Fitting a helical minibinder to a DUF3253 domain protein

How does a small helical protein hold on to a surface where greasy side chains lie among charged ones? The site on this DUF3253 domain-containing protein from Novosphingobium poses that problem. Its strands and loops present aliphatic and aromatic groups beside aspartates and arginines, and a partner must cover the former while accommodating the latter.

The target sequence is: MKVDQRGARSEIVVDAELVNWMLVRDIDPFDHAKVRVRLAGQILKDRLGRFADRSWIITSPVRSRRHLIAAGAVVRTHGSTYRLLRRSDREDLELD

The starting binder, 79 residues long, is: SEEVRREVRENLEAVAHGESLNNLEGALLAQQALNAYLGYTRSSSPEIRRDGYRKLRRVAERFGLSSAEELIEIADEVQ

All structures and binding outcomes here are computed predictions, and none is a measurement. Each step mutates the baseline, the best design so far, and is judged against it.

The first step, p.Ser20Thr, alters a binder loop residue that grazes the target's Phe51 and Ser55. With it applied, predicted binding is maintained. Threonine packs against both and against target Ile57, but binder Leu21 lets go of target Trp56 and Ile57. Gain and loss may cancel, and the baseline stands.

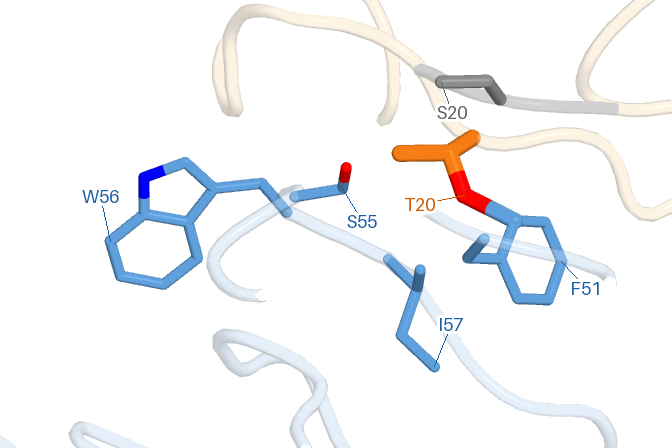
The p.Ser20Thr site with target Phe51, Ser55, Trp56 and Ile57; in close-ups the old side chain is gray, the new one orange and the target blue. These views use one predicted model apiece and draw its polar contacts as dashes; the discussion ignores those that don't recur across predictions.

Next, p.Asn35Thr and p.Lys55His are combined. Asn35, in the binder's second helix, hydrogen-bonds to target Asp26, while Lys55, in the third, packs against target Asp96 and hydrogen-bonds to its backbone. Bearing these substitutions, the binder is predicted to bind far less strongly, and both are dropped. No reliable binding geometry emerges. Shorter side chains may fail to reach the aspartates, though the two effects cannot be separated.

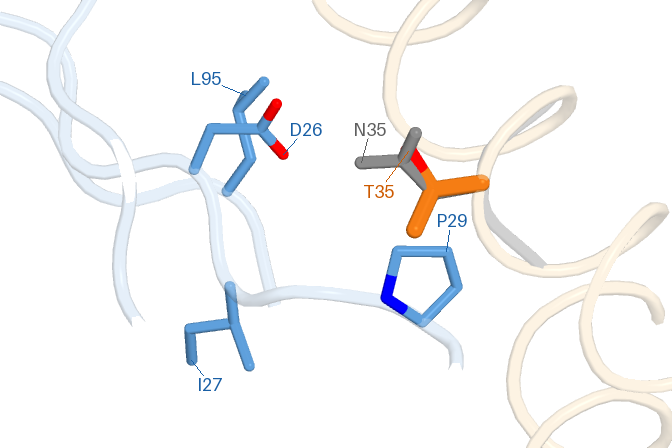
The p.Asn35Thr variant laid onto the baseline pose, with target Asp26, Ile27, Pro29 and Leu95.

The mutations p.Leu24Trp and p.Arg42Met change second-helix residues that rest on target Trp56 and Phe30, respectively. They leave a weaker predicted binder and are discarded. Tryptophan reaches target Met22, Trp56 and Leu93, and methionine stays on Phe30, but binder Leu21 loses its packing. A wider spread of contacts need not mean a better fit, and either mutation could be responsible.

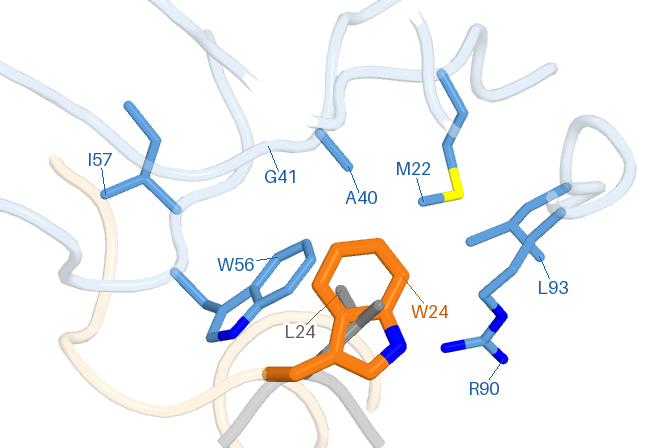
The p.Leu24Trp site with target Met22, Trp56, Ile57, Arg90 and Leu93 among its neighbors.

In the same helix, p.Ala27Tyr replaces a methyl group lying against target Ile58, and p.Arg42Gln shortens a side chain on target Phe30. Predicted affinity declines from the baseline, which is retained. Both new residues keep the old partners, while binder Leu21 again loses its packing. The rigid tyrosine ring may suit the spot poorly, or glutamine may cover Phe30 less well than arginine.

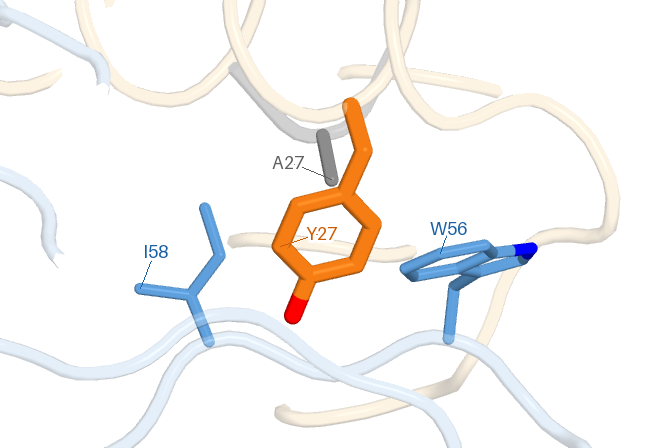
The p.Ala27Tyr site with target Trp56 and Ile58.

The mutation p.Gly18Ala adds a methyl group where the binder's loop brushes target Phe51. Binding is presumably unchanged in the model, so glycine stays. Alanine only skims target Arg50 and Phe51, and binder Leu28 picks up target Val24. The position seems too peripheral for a methyl to matter.

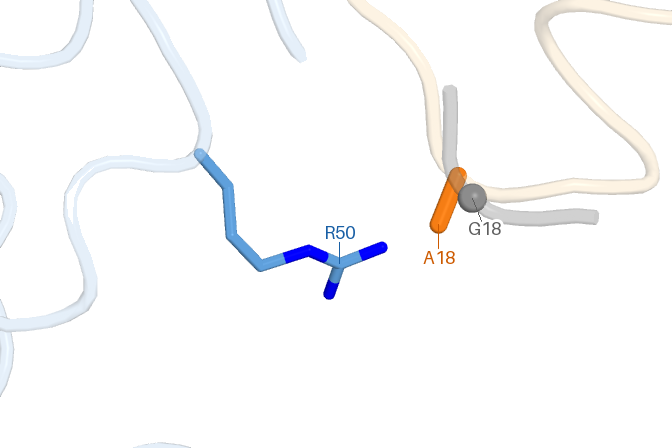
The p.Gly18Ala site with target Arg50.

Two aromatic residues enter with p.Glu19Tyr and p.Gly39Trp. Binder Glu19, in the loop, lightly touches target Phe51, and Gly39, in the second helix, lightly touches target Pro29. The double mutant is expected to bind less strongly and is set aside. Its placement on the target is uncertain. An indole in place of glycine could crowd the target's loop, but that is conjecture.

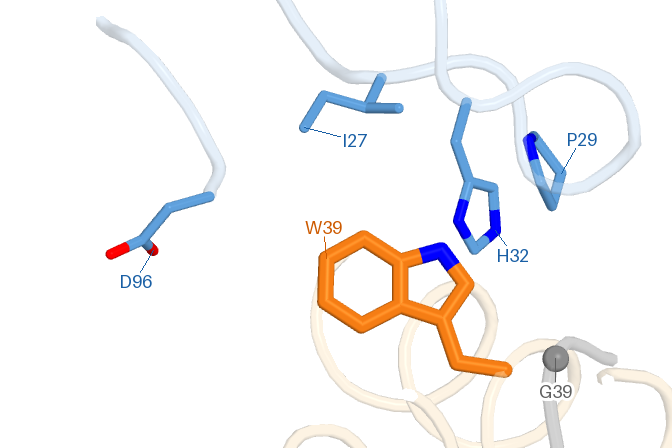
The p.Gly39Trp site with target Ile27, Pro29, His32 and Asp96.

The mutation p.Ala27Leu returns to the binder alanine facing target Ile58. It makes a far stronger predicted binder, which becomes the baseline. Leucine spans target Trp56, Ile57 and Ile58. Binder Leu21 trades its packing for a backbone-to-backbone hydrogen bond with Trp56, while binder Ser20 hydrogen-bonds to target Ser55 and binder Leu24 meets target Arg90. A branched aliphatic group apparently fills space that alanine leaves empty, and may help seat the neighboring loop against the strand.

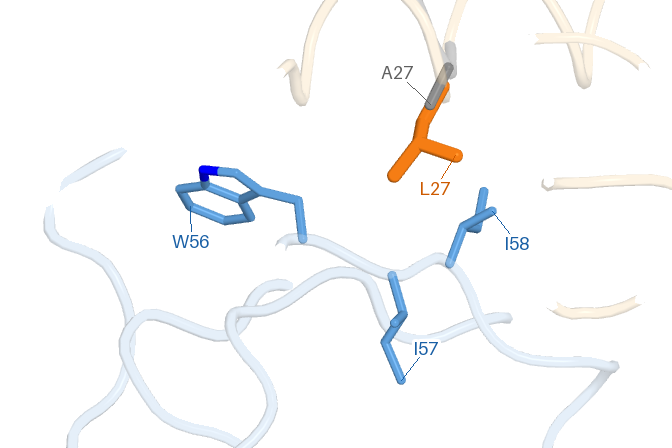
The p.Ala27Leu site with target Trp56, Ile57 and Ile58.

The following step pairs p.Leu21Ser, at the loop residue bonded to the backbone of target Trp56, with p.Leu38Lys, at a second-helix residue just brushing target Pro29 and Phe30. Computed affinity improves over the baseline, and both are carried forward. Serine keeps the backbone bond, which needs no particular side chain, and lysine packs on Phe30, although binder Leu24 leaves target Arg90. Lysine's methylenes may cover the ring while its charge stays in water, but neither mutation can be credited alone.

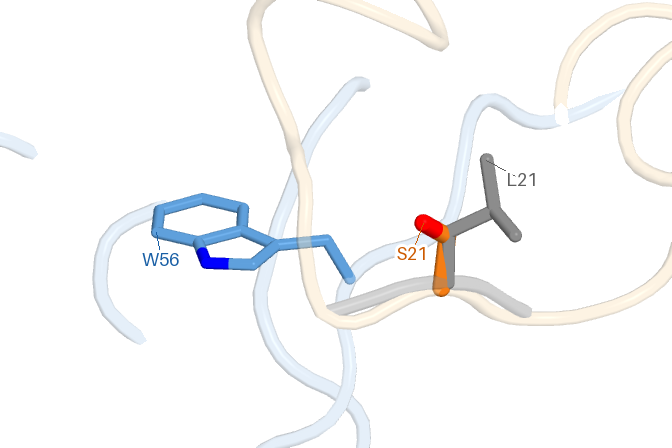
The p.Leu21Ser site with target Trp56.

With p.Glu19Phe and p.Arg58Asp, the binder exchanges a glutamate at the fringe of target Phe51, Trp56 and Ile57, and a third-helix arginine salt-bridged to target Asp96. Predicted binding is maintained, and neither is adopted. Phenylalanine stays on the fringe, and aspartate finds no lasting partner. Binder Asn35 gains a hydrogen bond to target Arg36, while binder Ser43 leaves target Phe30. The salt bridge seems dispensable, unless other changes compensate.

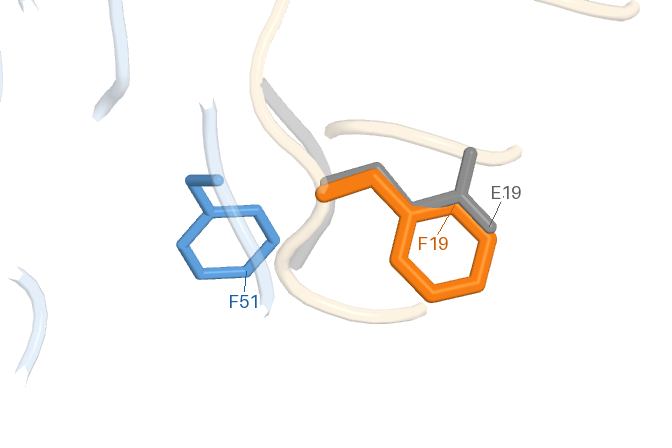
The p.Glu19Phe site with target Phe51.

The single mutation p.Glu19Arg reverses the charge at that same lightly engaged loop position. Bearing it, the binder has about the same modelled binding strength, so glutamate remains. Arginine makes only glancing contact with target Phe51 and Ile57, suggesting that this side chain mostly faces solvent.

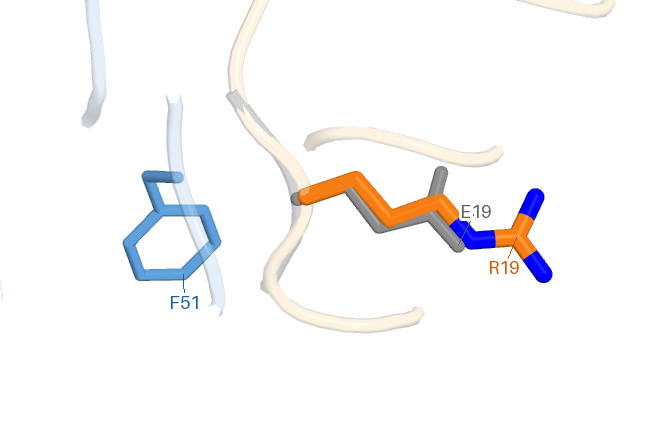
The p.Glu19Arg site with target Phe51.

Then p.Asn35Gln lengthens the binder amide bonded to target Asp26, and p.Gly39Phe adds a ring where glycine skims target Pro29 and Phe30. The pair yields a weaker predicted binder and is not kept. Glutamine bonds instead to the backbone of target Arg25 and packs on target Ile27, while phenylalanine meets target Ile27, Pro29 and His32. Binder Leu24 and Leu28 gain target Met22, but binder Ser20, Leu28 and Ser43 lose target Ser55, Ile58 and Phe30, respectively. Such scattered changes suggest that the added bulk displaces the helix.

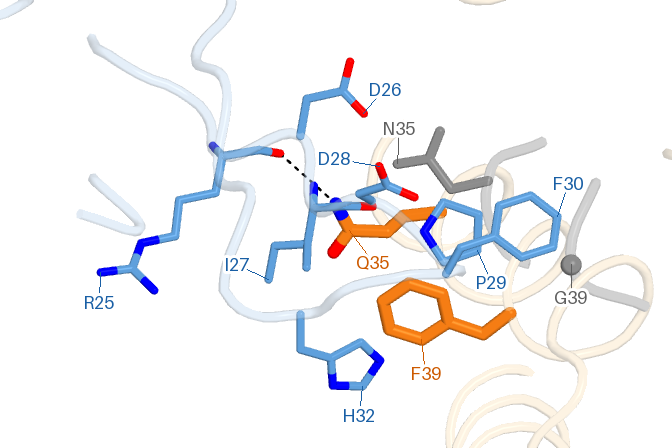
The p.Asn35Gln and p.Gly39Phe sites with target residues including Arg25, Asp26, Ile27, Pro29, Phe30 and His32.

The mutation p.Gln31Arg concerns a second-helix residue packed against target Arg38 and Leu95. Predicted affinity shows no real departure from the baseline, which stands. Arginine keeps the Leu95 contact but brings positive charge close to Arg38. Binder Asn35 gains target Pro29, and binder Arg58 loses its salt bridge. Any repulsion appears mild or offset.

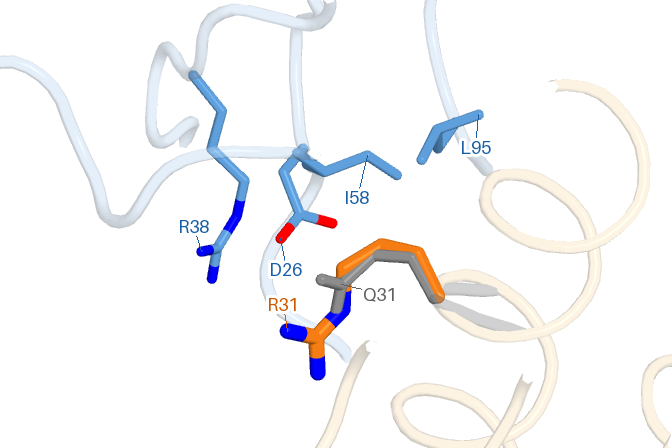
The p.Gln31Arg site with target Asp26, Arg38, Ile58 and Leu95.

In the third helix, p.Asp51Lys replaces an aspartate in faint contact with target His32. With this mutation, predicted binding is reduced, and aspartate is retained. Lysine packs on His32 and binder Lys38 reaches target Pro29, but binder Ser43 leaves target Phe30 and the Arg58 salt bridge breaks. Both losses also occur in neutral steps, so they explain little. An acid may simply be the better neighbor for histidine.

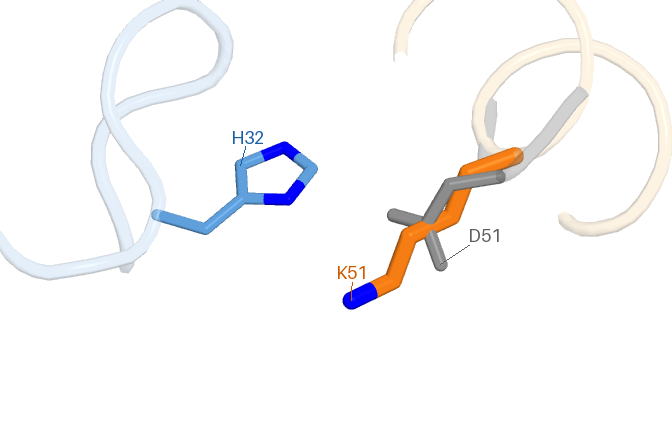
The p.Asp51Lys site with target His32.

The mutation p.Leu27Gln puts an amide in place of the binder leucine spanning target Trp56, Ile57 and Ile58. The variant is computed to bind less strongly, and leucine stays. Glutamine hydrogen-bonds to the Trp56 backbone but packs only on Ile58. Binder Ser20 loses its bond to target Ser55, while binder Asn35 gains target Pro29. The new hydrogen bond probably cannot repay the lost nonpolar burial and the cost of stripping water from an amide.

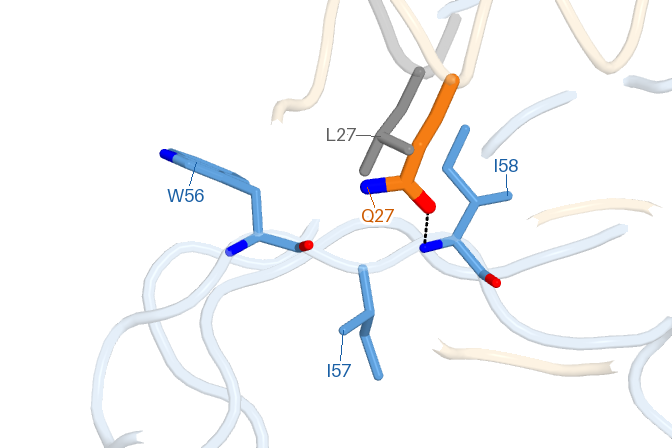
The p.Leu27Gln site with target Trp56, Ile57 and Ile58.

The same leucine changes in p.Leu27Asn, accompanied by p.Lys55Ser at the binder lysine lying against target Asp96. Together they leave a far weaker predicted binder, and both are rejected. The model offers no trustworthy arrangement of the complex. Asparagine plausibly shares glutamine's mismatch with the nonpolar patch, and the loss of lysine may add to the damage.

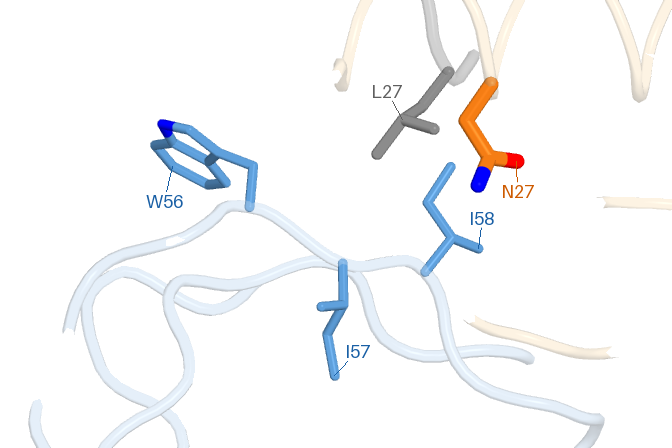
The p.Leu27Asn site with target Trp56, Ile57 and Ile58.

The mutation p.Asn22Trp enlarges a binder loop residue that grazes target Ser55 and Trp56, and comes with p.Gln31Arg at the glutamine against target Arg38 and Leu95. Predicted affinity improves over the baseline, and both are adopted. Tryptophan lies on target Ala52, Arg54 and Ser55. Arginine packs on Arg38 and Leu95 despite the like charge, and binder Arg58 again loses its salt bridge. Because p.Gln31Arg alone is neutral on the same baseline, the gain most likely comes from the indole covering more of the target.

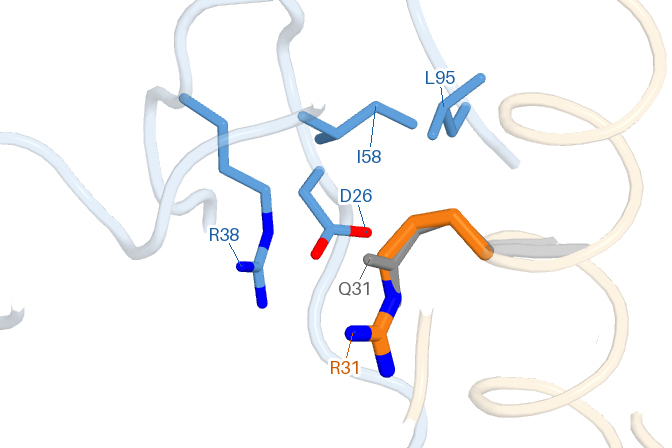
The p.Gln31Arg site with target Asp26, Arg38, Ile58 and Leu95.

The best design overall thus carries p.Leu21Ser, p.Asn22Trp, p.Ala27Leu, p.Gln31Arg and p.Leu38Lys. Its interface is modelled with confidence, and its predicted binding is far better than that of the starting design.

Its sequence is: SEEVRREVRENLEAVAHGESSWNLEGLLLARQALNAYKGYTRSSSPEIRRDGYRKLRRVAERFGLSSAEELIEIADEVQ

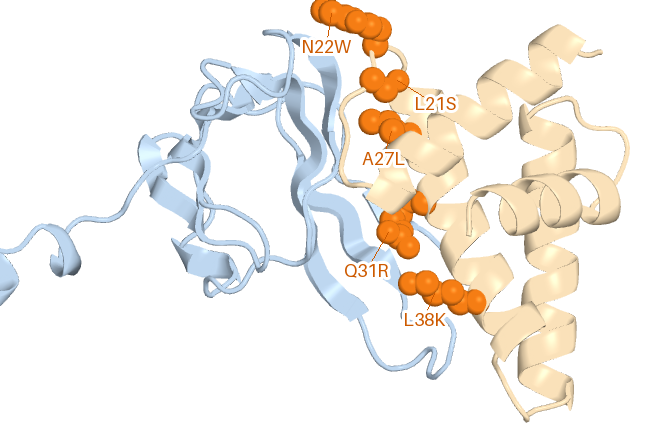
The final complex, with the target pale blue, the binder pale orange and side chains that differ from the start as orange spheres.

The predictions favor, above all, a branched nonpolar side chain at binder position 27, covering target Trp56, Ile57 and Ile58. Binder Leu24 and Leu28 extend this patch, the latter to target Leu93. In the adjoining loop they favor a large aromatic at 22, with hydrogen bonds from Ser20 to target Ser55 and from the backbone at 21 to target Trp56. Further along, long side chains at 38 and 42 join Ser43 and Ile48 around target Phe30. The favored design also keeps polar partners, pairing binder Glu25 with target Arg90, Asn35 with Asp26, Asp51 with His32 and Lys55 with Asp96.

Binder positions 18, 19, 31 and 58 appear tolerant of the changes tried. The predictions disfavor an amide at 27 and lysine at 51. On the weaker evidence of paired mutations, they also argue against rings at 24, 27 or 39, and against replacing Asn35, Arg42 or Lys55.